The binder covers a patch of a DUF4160 domain-containing protein from Betaproteobacteria, where strands bearing hydrophobic side chains lie beside a highly charged loop. All structures and binding outcomes here are computed, and none has been checked by experiment.

Target sequence: MAPTIVRDGQFRLFFFSREEKRIHVHVAHPDGEAKFWLMPEVTLAVNMGLSPLQLRQAQAVVDAHFTEIEDAWRRHFGS

Starting design, a 75-residue minibinder with three helices: MSARERRLVARFKRLGRMVFFPDPEKSNRELNRKFLQLEAVYNELRAMGSKAVAEYEQPVVEAKEEIREMLARDQ

A model of the two together, with the target as the first chain:
């Protein structure tokens, strides 16, 4: 199981430990999952099952925790 | 949407969850096997003219490239 970075409401944020390329975050929700790229800005990479409203909420959670996600990524994949 | 198209879309989404949000405990070879099934379903939907999974064109391309690179590193 991939380590959880943060839980915010019904959203669980984590990253896939094999990926070393582009900084990203996975967002799990009871209704579906999404992936966001963080650089150069937060953008949706793929969505499976989240509504447009849920995607806006998910992006807001990613924005709010941006530094925490970046720090967790660097700890896991950085030298 | 026909019954066949609905079944293929459901299968695409099941496989897509496994490929786009992979289980880190599964091997890259196992991930590649799932990707090949996903790609086959995607191509079948395209061949029948379905637009139901059109938004996943770029994610499928990216997954293919990522998995190829991961398999190369495993060598």
């Amino acid at each position: 199981m991939a380590p959880t970075i943060v839980r915010d409401g019904q959203f669980r944020l984590f990253f896939f430990s094999r990926e070393e390329k582009r900084i990203h975050v996975h967002v799990a929700h009871p209704d579906g999952e999404a992936k966001f790229w963080l650089m150069p800005e937060v953008t949706l990479a793929v969505n499976m099952g989240l509504s447009p409203l849920q995607l806006r909420q998910a992006q807001a959670v990613v924005d709010a925790h941006f530094t925490e996600i970046e720090d967790a990524w660097r700890r896991h994949f950085g030298s | 949407m026909s019954a066949r198209e609905r079944r293929l879309v459901a299968r695409f989404k099941r496989l897509g969850r496994m490929v786009f949000f992979p289980d880190p405990e599964k091997s890259n070879r196992e991930l590649n096997r799932k990707f090949l099934q996903l790609e086959a379903v995607y191509n079948e939907l395209r061949a029948m003219g379905s637009k139901a999974v059109a938004e996943y064109e770029q994610p499928v391309v990216e997954a293919k490239e990522e998995i190829r690179e991961m398999l190369a590193r495993d060598q």

At the outset, the binder's Phe20, Phe21 and Tyr56 gather around Val46 and Met48 of the target's strands, while the binder loop between helices 1 and 2 runs past the target's Phe16 and Arg18. Mutations always refer to the binder. Each variant is built from and compared with the reference, the best design up to that point.

## Variant 1

Problem: What does N28T, in helix 2, do to predicted binding?

Solution: The modelled interface improves, and N28T is carried forward. Threonine keeps asparagine's hydrogen bond to the target's Arg18. Elsewhere, binder Met70 now meets target Phe16, and binder Arg73 hydrogen-bonds to the Arg18 backbone, so the benefit may come from a small shift in fit.

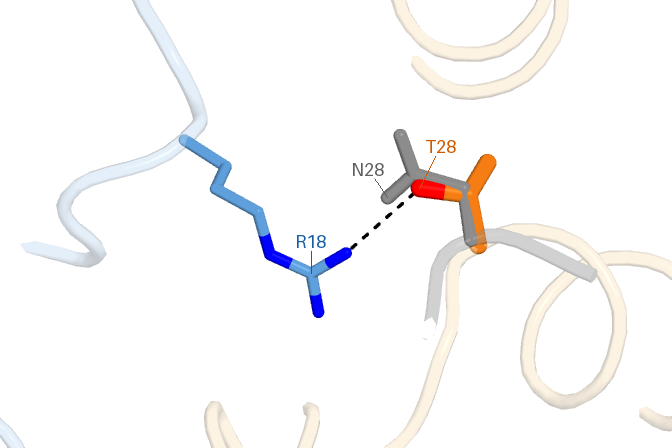
N28T beside target Arg18, with the old side chain gray, the new one orange and target residues blue. Dashes in these pictures mark polar contacts in a single prediction; the text goes by what most predictions agree on, which may be fewer bonds.

## Variant 2

Problem: How does the design fare with F21H in the loop and Y56I and R73N in helix 3?

Solution: It is a far poorer predicted binder, with no reliable placement on the target. In the reference, Phe21 rests against target Glu33, Ala34, Val46 and Met48; Tyr56 covers the last two and hydrogen-bonds to the target's Asn47 backbone; Arg73 reaches the Arg18 backbone. Histidine is more polar, and isoleucine and asparagine are shorter, so any of the three could be responsible.

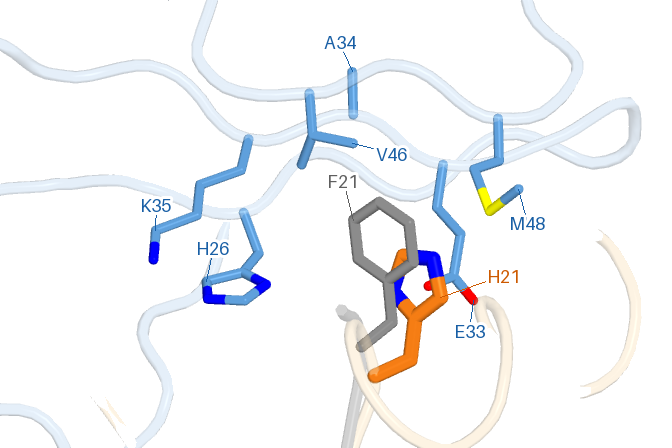
F21H laid onto the earlier pose, near target Glu33, Ala34, Val46 and Met48.

## Variant 3

Problem: What follows from K13E in helix 1, P22D in the loop and E62I in helix 3?

Solution: The modelled interaction gets much weaker. Glu13 still touches target Met48, but Asp22 trades proline's packing on target Phe16 for salt bridges to target Arg18 and Lys21, and Ile62 leaves target Trp37. Both contacts gained with N28T vanish. The new salt bridges and extra packing by binder Phe21 apparently cannot compensate.

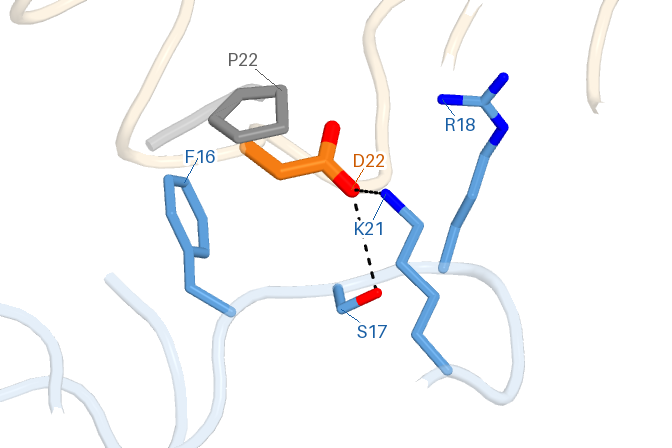
P22D near target Phe16, Arg18 and Lys21, with the old binder laid onto the new pose.

## Variant 4

Problem: Does E25N in the loop, with Y56R in helix 3, help or hinder?

Solution: The variant scores far below the reference, and its position on the target is uncertain. Glu25 only grazes target Met1, whereas Tyr56 lies across target Val46 and Met48. Putting a charge on that hydrophobic surface is the likelier cause, though it is not tested alone.

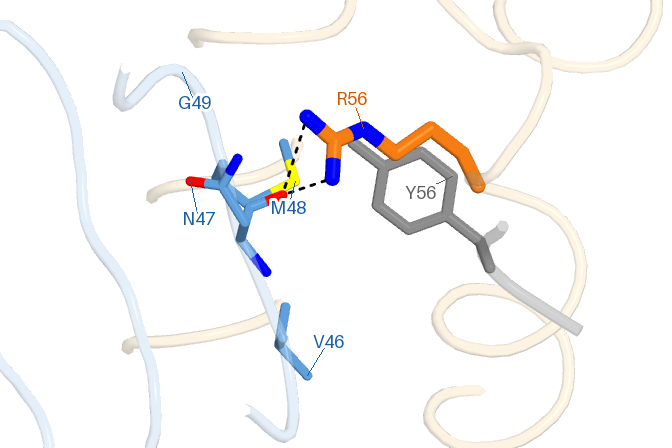
Y56R beside target Val46, Asn47 and Met48.

## Variant 5

Problem: What is the effect of E39R in helix 2 with E57R and D74E in helix 3?

Solution: This is a better predicted binder, and all three mutations join the reference. None of the original residues has a lasting target contact, and afterwards only Glu74 brushes target Arg18. The contacts do not explain the gain, although the binder's less negative net charge might contribute.

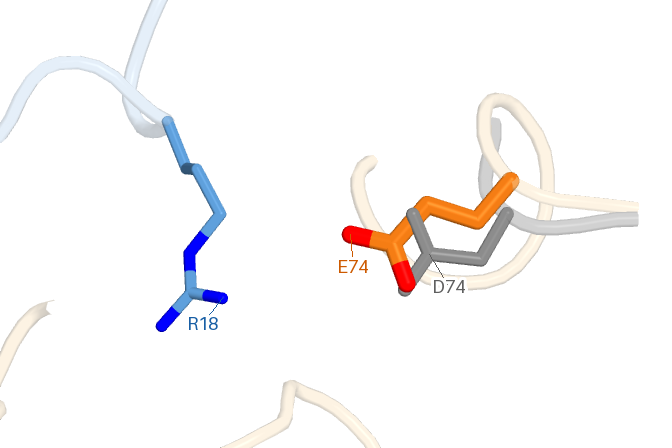
D74E near target Arg18.

## Variant 6

Problem: How do the loop mutations D23M and S27D perform alongside R73I in helix 3?

Solution: The modelled interface deteriorates sharply. Asp23 and Ser27 lightly touch target Arg18; their replacements do not, and Met23 merely skims target Met1 and Phe16. Arg73, which by now pairs with target Glu20 as well as the Arg18 backbone, gives way to an isoleucine that only leans on target Glu19. The lost polar bonds plausibly explain part of the drop.

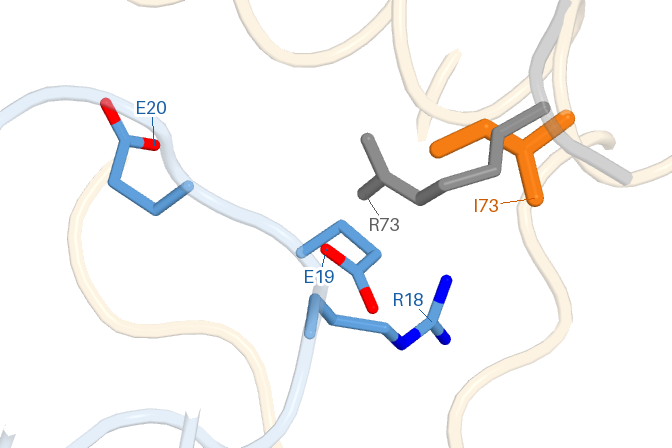
R73I beside target Arg18, Glu19 and Glu20.

## Variant 7

Problem: What happens with R73Y alone?

Solution: The modelled interaction gets weaker. Tyrosine still lies against target Glu20 but loses both the salt bridge to it and the hydrogen bond to the target's Arg18 backbone. This suggests that arginine's charge and hydrogen-bond donors matter beyond its bulk.

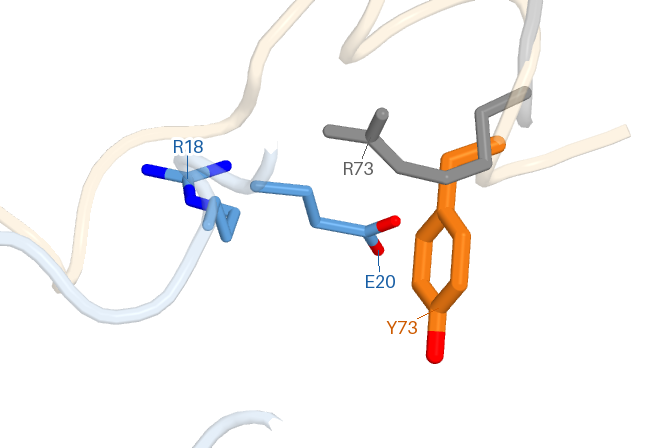
R73Y beside target Arg18 and Glu20.

## Variant 8

Problem: F21Y adds a hydroxyl to a ring in the binder's loop. How does predicted binding respond?

Solution: The variant falls far below the reference, and no dependable binding arrangement emerges. Phe21 normally nestles among target Glu33, Ala34, Val46 and Met48. As this is the only mutation, the site probably lacks room or a hydrogen-bond partner for the hydroxyl.

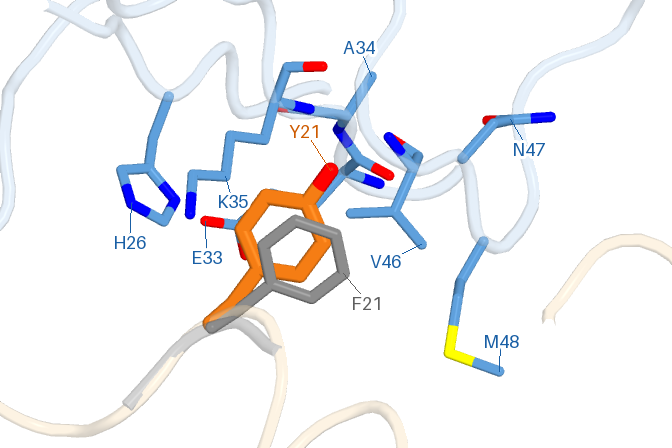
F21Y laid onto the earlier pose, near target Glu33, Ala34, Val46 and Met48.

## Variant 9

Problem: What comes of combining F21W with E66R and E69D in helix 3?

Solution: The result is a much poorer predicted binder that cannot be placed with confidence. Tryptophan may be too large for the Phe21 site. E66R removes a like-charge pairing with target Glu19 but also reverses the charge that bridges to target Lys35. E69D shortens the partner of target Lys21. Their effects cannot be separated here.

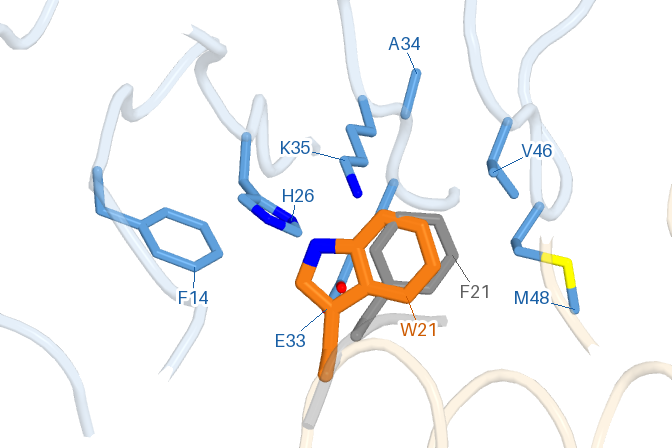
F21W among target His26, Glu33, Ala34, Val46 and Met48.

## Variant 10

Problem: Where do K13I, F21D and R73K leave the design?

Solution: It scores far below the reference, with no trustworthy docked structure. Isoleucine could in principle replace Lys13 against target Met48, and lysine retains Arg73's charge. The main suspect is Asp21, which swaps a hydrophobic ring for a negative charge near target Glu33.

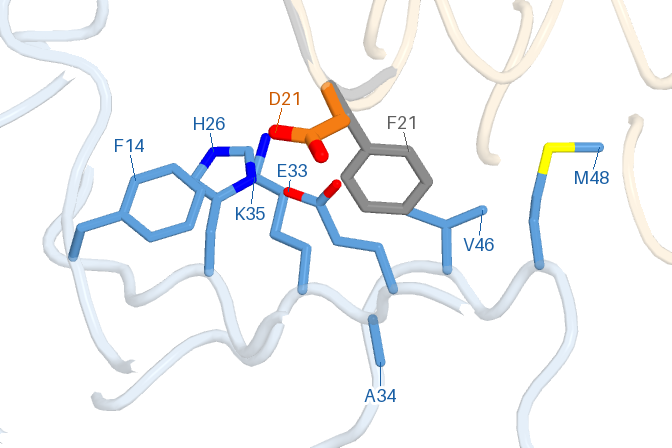
F21D laid onto the earlier pose, near target Glu33, Ala34, Val46 and Met48.

## Variant 11

Problem: E62D and E69D shorten two acidic side chains in helix 3. What is the outcome?

Solution: The modelled interaction gets stronger, and both mutations are kept. Asp62 still sits against target Trp37, while Asp69 preserves the salt bridge to target Lys21 without glutamate's additional packing. Shorter side chains may give up less freedom on binding, but the contacts show no clear reason for the gain.

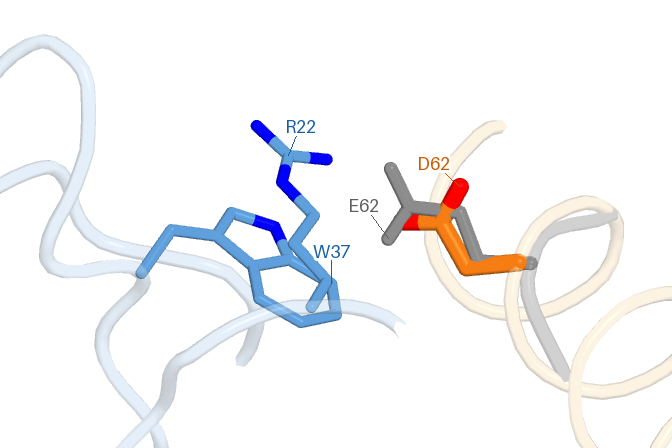
E62D near target Arg22 and Trp37.

## Variant 12

Problem: How do M18Q in helix 1, K26V in the loop and A54V in helix 3 act together?

Solution: The modelled interface deteriorates greatly. Binder positions 18 and 54 make no persistent target contact before or after, and Val26 retains the backbone hydrogen bond to target Arg18. However, binder Met70 leaves target Phe16, and binder Glu66 moves from target Glu19 to Glu20. Altered packing within the binder may have displaced helix 3.

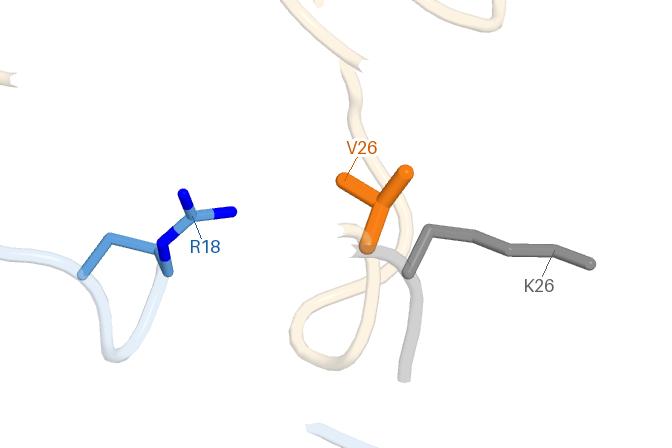
K26V beside target Arg18.

## Variant 13

Problem: What if K26V is paired with R17M in helix 1?

Solution: The variant scores about level with the reference, which stays. Met17 packs against target Met48, which arginine barely reaches, without an evident net benefit. Position 26 bonds to target Arg18 through its backbone, so its side chain can apparently vary. That points toward M18Q or A54V as the trouble in variant 12.

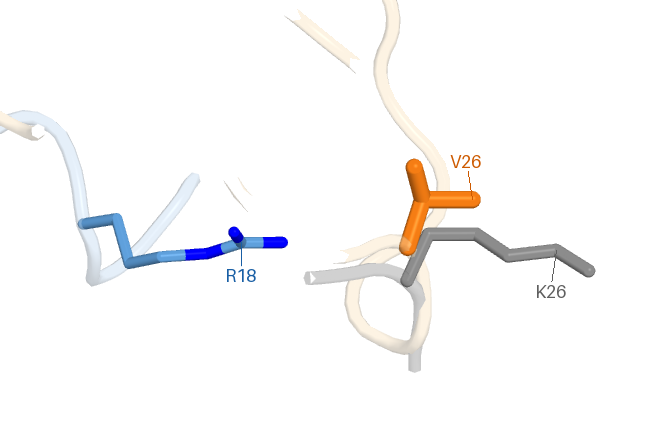
K26V next to target Arg18.

## Variant 14

Problem: What results from D23E in the loop with P59R and R73E in helix 3?

Solution: Predicted binding is far weaker, and the binder finds no convincing pose. Asp23's backbone hydrogen bond to target Arg18 could survive the swap. More likely culprits are Arg59, bulky and charged where proline meets target Val46, and Glu73, which would repel target Glu20.

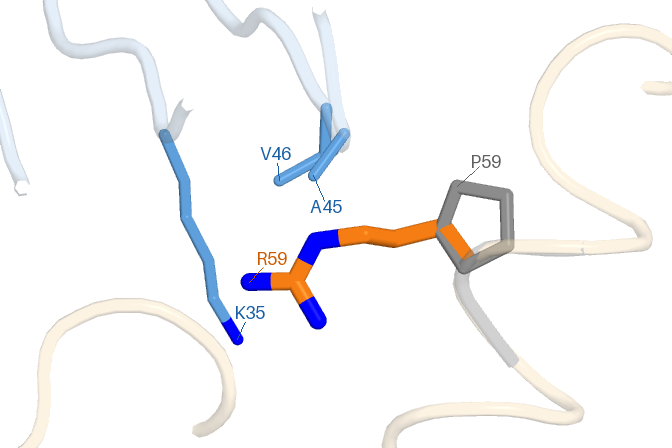
P59R laid onto the earlier pose, near target Lys35, Ala45 and Val46.

## Variant 15

Problem: How does a design with F21K, K26M and M70L in helix 3 compare?

Solution: It is a much poorer predicted binder, whose placement is unresolved. Lysine brings a charge into the largely hydrophobic Phe21 site, and branched leucine may not reproduce Met70's fit against target Phe16, Arg18 and Glu19. K26M seems less suspect, since position 26 binds through its backbone.

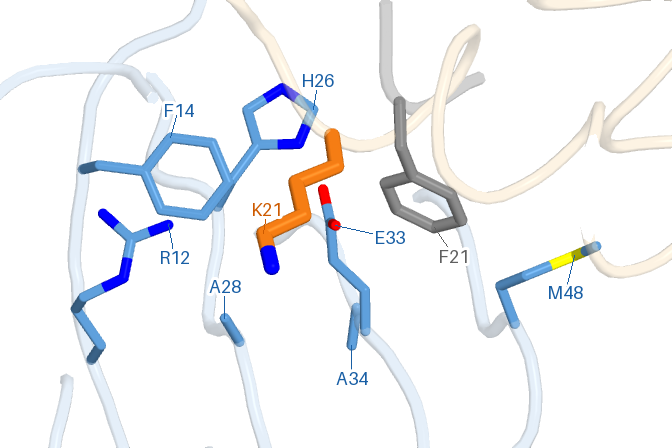
F21K near target His26, Glu33, Ala34 and Met48.

## Variant 16

Problem: What does the combination of R17M, K26V and V41T in helix 2 do?

Solution: The modelled interface is essentially unchanged in quality, so the reference stands. Met17 again meets target Met48, and Val26 keeps its backbone bond to target Arg18. Neither valine nor threonine at position 41 has a steady hold on the target, consistent with little effect.

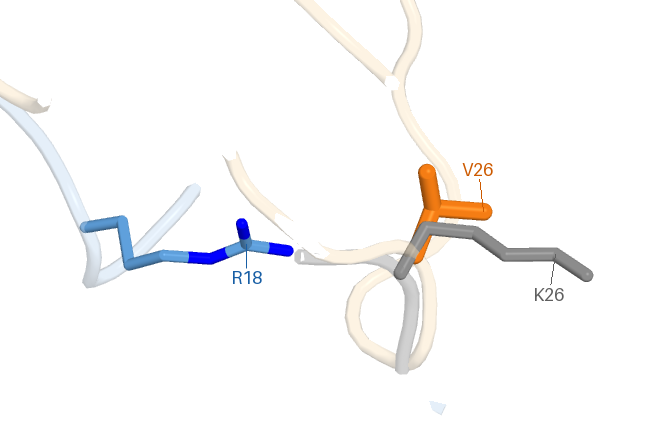
K26V alongside target Arg18.

## What the target wants

The best design overall is variant 11, carrying N28T, E39R, E57R, E62D, E69D and D74E. It is a far better predicted binder than the start, with a confidently modelled interface.

Final sequence: MSARERRLVARFKRLGRMVFFPDPEKSTRELNRKFLQLRAVYNELRAMGSKAVAEYRQPVVDAKEEIRDMLAREQ

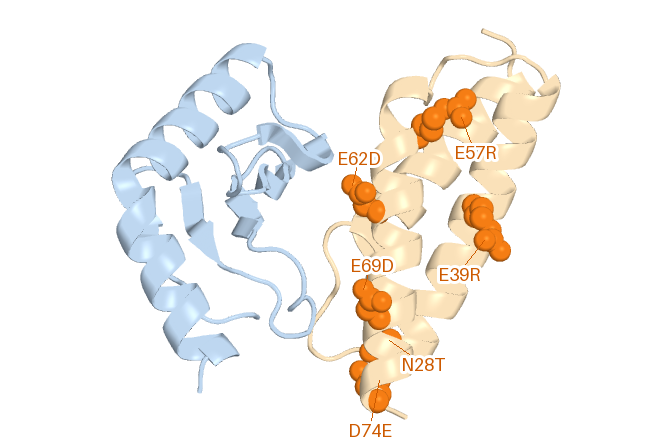
The final complex, with the target pale blue, the binder pale orange and side chains that differ from the start as orange spheres.

On the strands, the predictions favor hydrophobic cover for target Val46 and Met48, supplied by binder Phe20, Phe21, Tyr56 and Pro59. Phenylalanine at position 21 has the clearest support: every variant replacing it loses a reliable pose, even with tyrosine as the sole change.

At the charged loop, they favor hydrogen bonds to target Arg18 from Thr28 and the binder's loop backbone, with binder Pro22 and Met70 against target Phe16. Helix 3 supplies complementary charges, pairing Glu66 with target Lys35, Asp69 with target Lys21 and Arg73 with target Glu20, while Asp62 rests on target Trp37.

Binder positions 17, 26 and 41 appear tolerant of the substitutions in variants 13 and 16. The predictions argue against replacing Phe21 or Arg73 and, less directly, against placing charges at positions 22, 56 or 59 or assuming that residues without target contacts are free to change.